Student: The target is the bacterial ribonuclease VapC.

Its sequence: MKRVFADANIFVRVLTQDDPDQERRAAQLIEDAEAGKLVLVTGPPVLFEVAWTLRRAYELSRPQVLEAVRRILATPGLELTDRALVDEALRRASAAQQEFADAYIAASVEANGCGSLATFNREHFARLGVALHSF

The starting nanobody: EVQLVESGGGLVQPGGSLRLSCTTSTSITDYDNVGWYRQAPGKQRELVASIYADGEIVYADSMKGRFTISRDNARNTVFLEMNNLTTEDTAVYYCNAFTVGDSLRILNYWGQGTQVTVSS

Modelled complex:
């Protein structure tokens, strides 16, 4: 089965519907994946870009952005690199009301056997349940 | 066509309370979230509070403790209880219903808004 990697703008166009031609073409890719005609593949950098774009350019609220990411991940025929880590990041972001990218960092600390995180954003990451390195 | 109708706005003194209502033309459990936003003059619209389909609630940090969102699924109604109001709460309050539909299409519905004015 053909495997196609999806760039962030594929998802942004269907989600936002602000470019009719690109939206129609991207929607066809999503529908083909749902129908099993191809496999769409994507990964964390794409999801970071989608979340950032929806927040900054389309002014969606954090709950709306997190729901859009959840729905991307639930798309039939979509394969995701690092799915276990992405799923955990989404769970943490929802529970702590934090940005998806910060939640991914927090989940990565434990996944890589790190005992703590070095950060200047101490309050954000303490709310995400990460032990903080003193420095 | 999805319709959201807000009511309950008005003029209130500082320290006062208001209860806003939003009635939807469809089942509110059909949306991924339903909630309240506000827009003060010259400012961007901001989240006040939202309820997910599973009942999970999100508040903007600045509203936590003063405002309470709730819903009545049988009447397709979402409420916002606003307590200890200050002049900084003066804004148009909008009801919002948000979902991601088929083929990842965002469906983002807004009511016409209800004015809340807090003044002496």
């Amino acid at each position: 089965m053909k495997r196609v990697f999806a760039d962030a703008n594929i998802f942004v166009r269907v989600l936002t519907q602000d470019d009719p031609d690109q939206e129609r073409r991207a929607a066809q890719l999503i529908e083909d994946a749902e129908a099993g005609k191809l496999v769409l593949v994507t990964g964390p950098p794409v999801l970071f870009e989608v979340a950032w774009t929806l927040r900054r350019a389309y002014e969606l609220s954090r709950p709306q952005v997190l729901e859009a990411v959840r729905r991307i991940l639930a798309t039939p025929g979509l394969e995701l690199t690092d799915r276990a880590l992405v799923d955990e990041a989404l769970r943490r972001a929802s529970a702590a009301q934090q940005e998806f990218a910060d939640a991914y960092i927090a989940a990565s600390v434990e996944a890589n056997g790190c005992g703590s995180l070095a950060t200047f954003n101490r309050e954000h990451f303490a709310r995400l349940g990460v032990a903080l390195h003193s420095f | 066509e999805v319709q959201l109708v807000e009511s309950g706005g008005g003029l209130v003194q500082p320290g006062g309370s208001l209860r806003l209502s939003c009635t939807t033309s469809t089942s509110i459990t059909d949306y991924d979230n339903v909630g309240w936003y506000r827009q003060a003059p010259g400012k961007q619209r901001e989240l006040v509070a939202s309820i997910y389909a599973d009942g999970e609630i999100v508040y903007a940090d600045s509203m936590k403790g003063r405002f309470t969102i709730s819903r009545d699924n049988a009447r397709n109604t979402v409420f916002l209880e606003m307590n200890n109001l200050t002049t900084e709460d003066t804004a148009v309050y909008y009801c919002n219903a948000f979902t991601v539909g088929d083929s990842l299409r965002i469906l983002n519905y807004w009511g016409q808004g209800t004015q809340v004015t807090v003044s002496s």

Every structure and binding outcome here comes from computation rather than experiment.

The first round swaps V to L at position 100, in the binder's CDR3. What happens?

Tutor: It ranks far lower than the starting design, which remains the template, meaning the best design so far. V100 rests against target A68 and R71, with a backbone hydrogen bond to R71. The leucine variant has no reliable pose, so the cause is unclear.

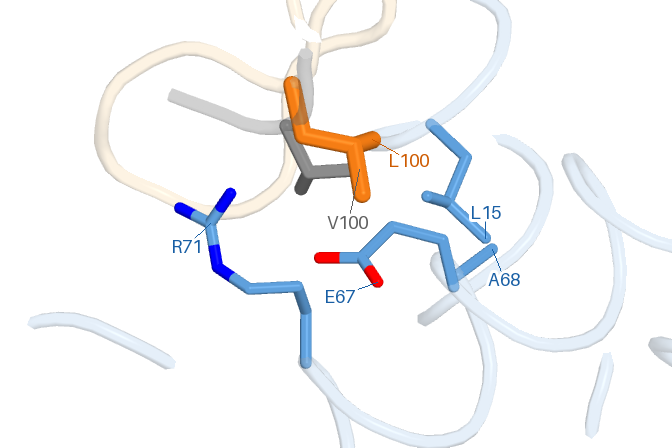
V to L at position 100, with the old side chain gray, the new one orange, and target L15, E67, A68 and R71 blue. Throughout, dashed lines are the polar contacts of just the one model drawn; the text counts only contacts that most of the models share.

Student: And D to N at position 32, in CDR1?

Tutor: That is predicted to be tolerated, without gain, so the template stays. D32 forms a salt bridge with target R71 but lies against the like-charged E67. Neutral asparagine gives up the bridge and hydrogen bonds to E67, and these effects may cancel.

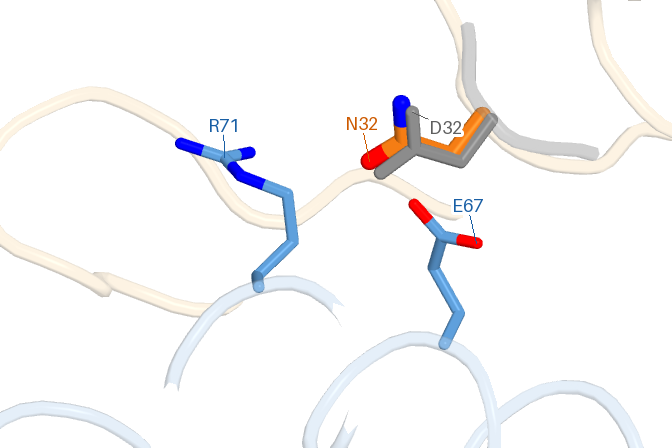
D to N at position 32, with target E67 and R71.

Student: What about N to L at position 96, in CDR3?

Tutor: The swap is predicted to be very damaging. N96 hydrogen bonds to target Q64, which a leucine side chain cannot do. That loss may be responsible, though the variant cannot be placed with confidence.

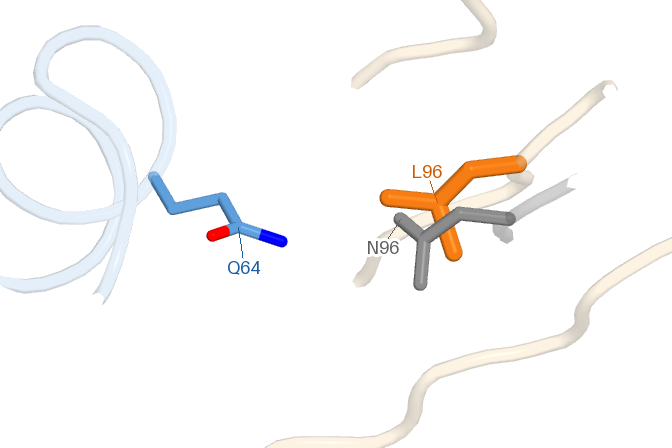
N to L at position 96, with target Q64.

Student: How does L to V at position 104, also in CDR3, fare?

Tutor: It is expected to reduce affinity sharply. L104 nestles among target F11, V14, I30, R71 and I72, and its backbone hydrogen bonds to that of L15. Valine touches only L15, R71 and I72. The backbone bond disappears, as does the bond from binder S103 to target E31. Valine is probably too short for this largely hydrophobic pocket.

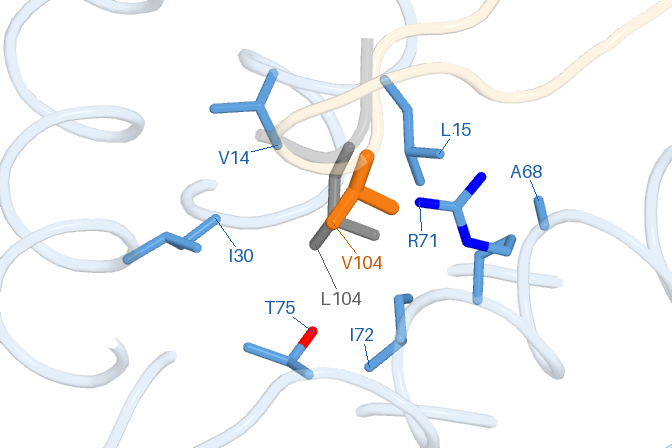
L to V at position 104, with target V14, L15, I30, A68, R71, I72 and T75.

Student: And F to I at position 98, in the same loop?

Tutor: It is predicted to bind much worse. F98 lies against target L60, Q64 and E67. Isoleucine may fail to replace the broad ring, but there is no trustworthy pose to check.

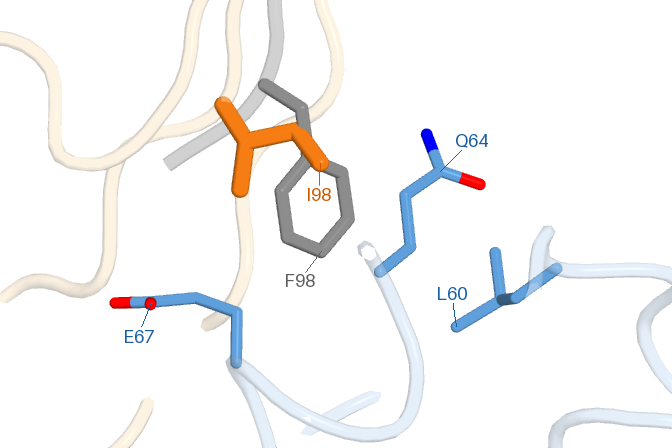
F to I at position 98, with target L60, Q64 and E67.

Student: What does Y to H at position 52, in CDR2, do?

Tutor: It ranks higher and becomes the template. Y52 leans on target P63 and hydrogen bonds to its backbone. Histidine bonds to target E67 instead, while binder E56 gains a hydrogen bond to target S94. A smaller ring able to donate a hydrogen bond may suit this acidic neighbour.

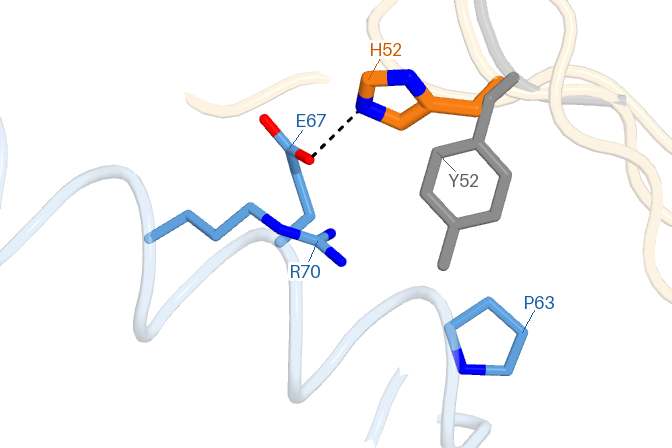
Y to H at position 52, with target P63, E67 and R70.

Student: This round pairs V to L at position 100 with L to E at position 104. The result?

Tutor: The pair ranks far below the new template. L100 keeps valine's contacts with target R71 and adds E67. E104 forms a salt bridge with R71 but loses the hydrophobic contacts and the backbone bond to target L15. Binder I106 also loses its backbone bond to target Q17. A charge likely suits that pocket poorly, but L100 was predicted to be damaging earlier, so either swap could contribute.

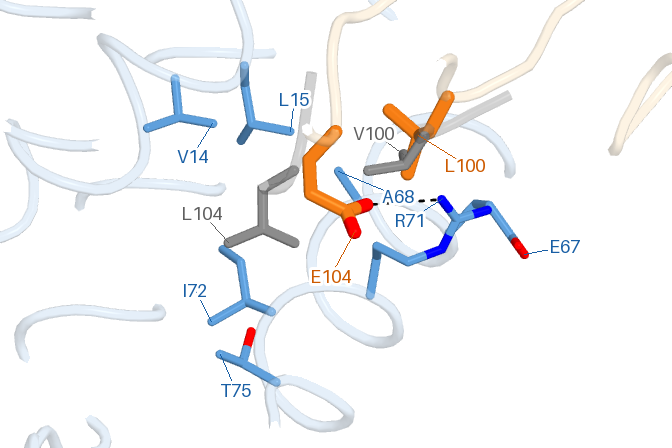
L to E at position 104 and V to L at position 100, with target V14, L15, E67, A68, R71, I72 and T75.

Student: What about N to T at position 96 with I to Y at position 106, both in CDR3?

Tutor: Together they are expected to reduce affinity greatly. In the template, N96 bonds to target Q64, while I106 rests on target L15 and makes backbone hydrogen bonds with L15 and Q17. Threonine may be too short or tyrosine too bulky, but no dependable pose emerges, and their effects cannot be separated.

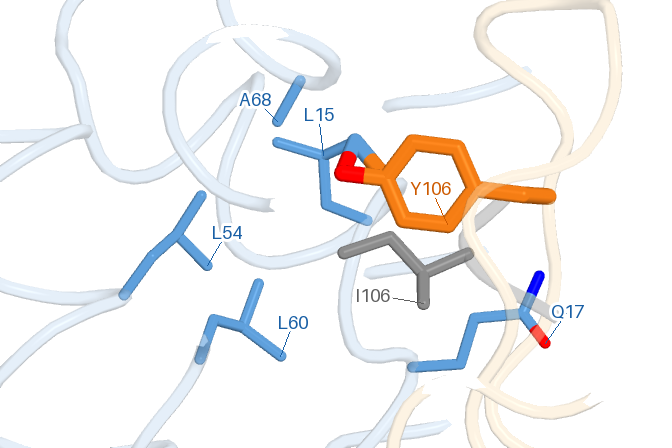
I to Y at position 106, with target L15, Q17, L54, L60 and A68.

Student: And N to I at position 33, in CDR1, with S to G at position 103, in CDR3?

Tutor: This pair is predicted to be advantageous, and both swaps join H52 in the template. N33 only grazes target P63 and E67, whereas isoleucine settles against P63 and Q64. Glycine gives up serine's hydrogen bond to target E31 and just brushes V14. Added nonpolar packing or a more flexible loop could explain the gain, but neither swap is tested alone.

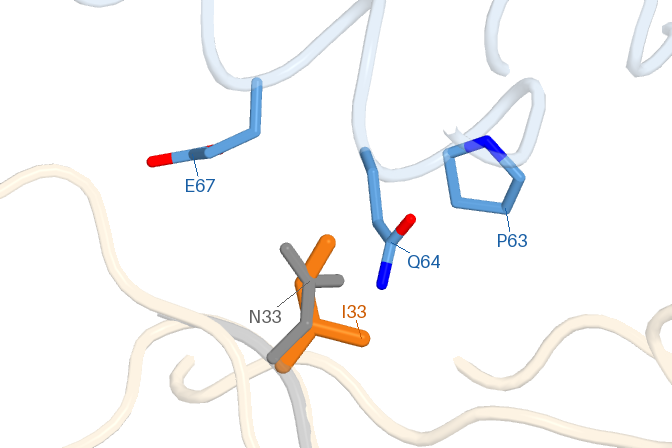
N to I at position 33, with target P63, Q64 and E67.

Student: How about D to R at position 30, in CDR1?

Tutor: It ranks about level, so D30 stays. Neither residue keeps in contact with the target, which may be why reversing the charge matters little.

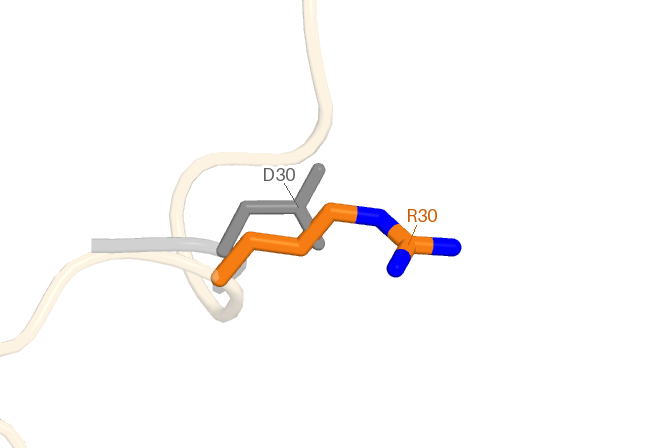
D to R at position 30, with no target residue near enough to draw.

Student: And V to I at position 58, in CDR2?

Tutor: Predicted binding is essentially unchanged, and the swap is not kept. Isoleucine retains valine's contact with target Q97 and also reaches P63, but binder H52 loses its bond to target E67. This may be an even trade.

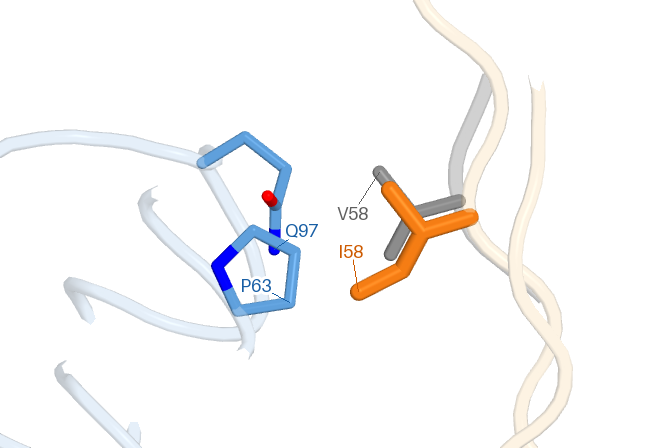
V to I at position 58, with target P63 and Q97.

Student: What comes of L to Y at position 107, in CDR3?

Tutor: It is predicted to be neutral, leaving the template as it is. L107 has no lasting target contact, and tyrosine merely skims target Q17, probably too lightly to matter.

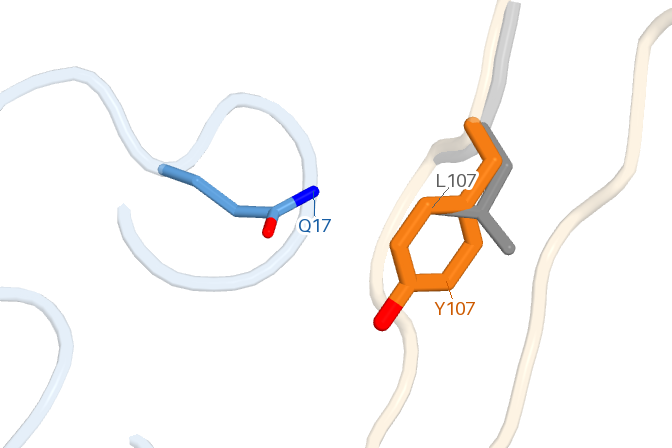
L to Y at position 107, with target Q17.

Student: Suppose V to I at position 58 comes with D to R at position 102, in CDR3?

Tutor: The ranking hardly moves, and neither is adopted. I58 again adds target P63 to the Q97 contact, while neither residue at binder position 102 engages the target consistently.

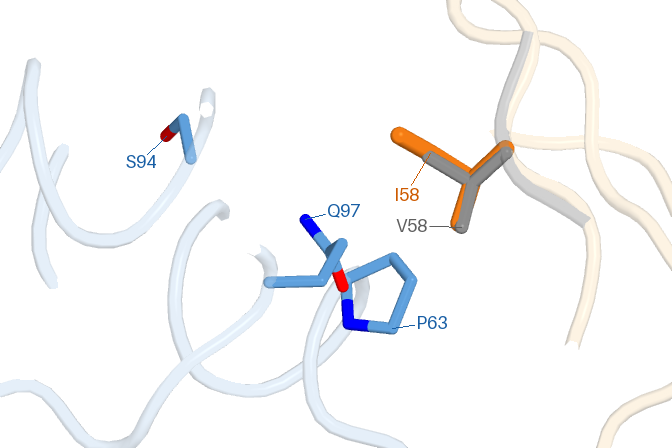
V to I at position 58, with target P63, S94 and Q97.

Student: And G to P at position 103?

Tutor: Proline is predicted to be tolerated, though glycine stays. Where G103 brushes target V14, proline sits against target A27 and E31. The added contact brings no evident gain, and tolerance of a rigid residue suggests that flexibility here is not essential.

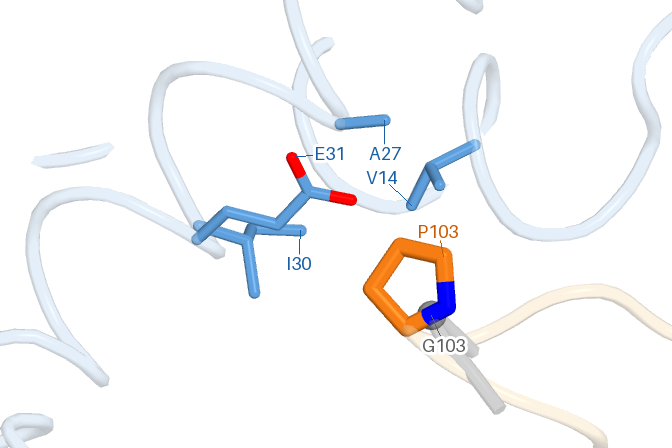
G to P at position 103, with target V14, A27, I30 and E31.

Student: What about V to I at position 58 together with L to Y at position 107?

Tutor: They rank alongside the template and do not replace it. I58 touches target P63 as well as Q97, and binder H52 again loses its bond to target E67. Y107, like the leucine, holds no stable contact.

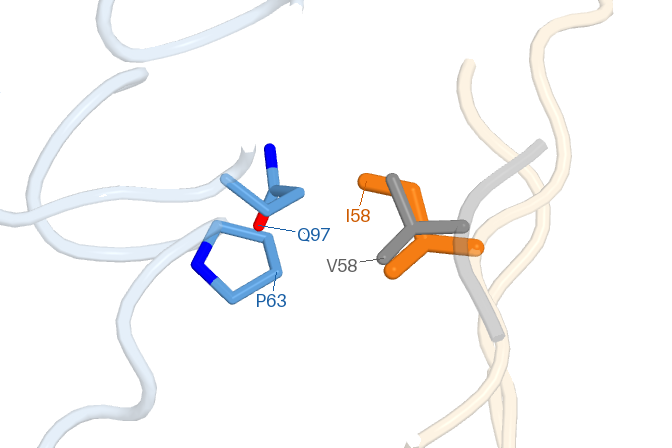
V to I at position 58, with target P63 and Q97.

Student: And T to S at position 99, in CDR3?

Tutor: Affinity is expected to stay about the same, so T99 remains. Neither side chain has a persistent target contact, so the lost methyl group probably contributes little.

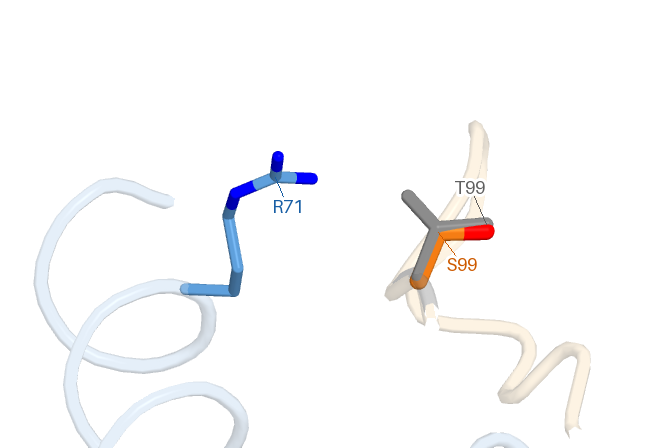
T to S at position 99, with target R71.

Student: Which design comes out best overall?

Tutor: The one carrying Y to H at position 52, N to I at position 33 and S to G at position 103. It is predicted to bind better than the start, and its interface is modelled with confidence.

Its sequence: EVQLVESGGGLVQPGGSLRLSCTTSTSITDYDIVGWYRQAPGKQRELVASIHADGEIVYADSMKGRFTISRDNARNTVFLEMNNLTTEDTAVYYCNAFTVGDGLRILNYWGQGTQVTVSS

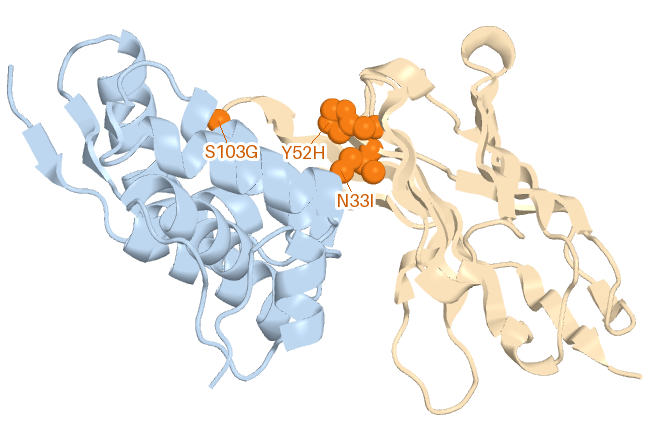
The whole final complex, with the target pale blue, the binder pale orange, and side chains that differ from the start as orange spheres.

Student: So what does this target want from a binder?

Tutor: The predictions favor preserving the CDR3 core. That means leucine at 104 for the hydrophobic pocket around target V14 and I72, an aromatic ring at 98 over target L60, Q64 and E67, compact valine at 100 beside target R71, and asparagine at 96 to bond with target Q64. Binder I106 holds target L15 and Q17, although it is never swapped alone.

Around target P63, Q64 and E67, they favor histidine at binder position 52 and nonpolar isoleucine at 33, the latter introduced together with glycine at 103. Binder Y37, L47 and R105 also make contacts, but go untested. Positions 30, 32, 58, 99, 102 and 107 accept the swaps tried without predicted gain.

The predictions argue against shortening or charging position 104, enlarging 100, removing the ring at 98, or making 96 nonpolar.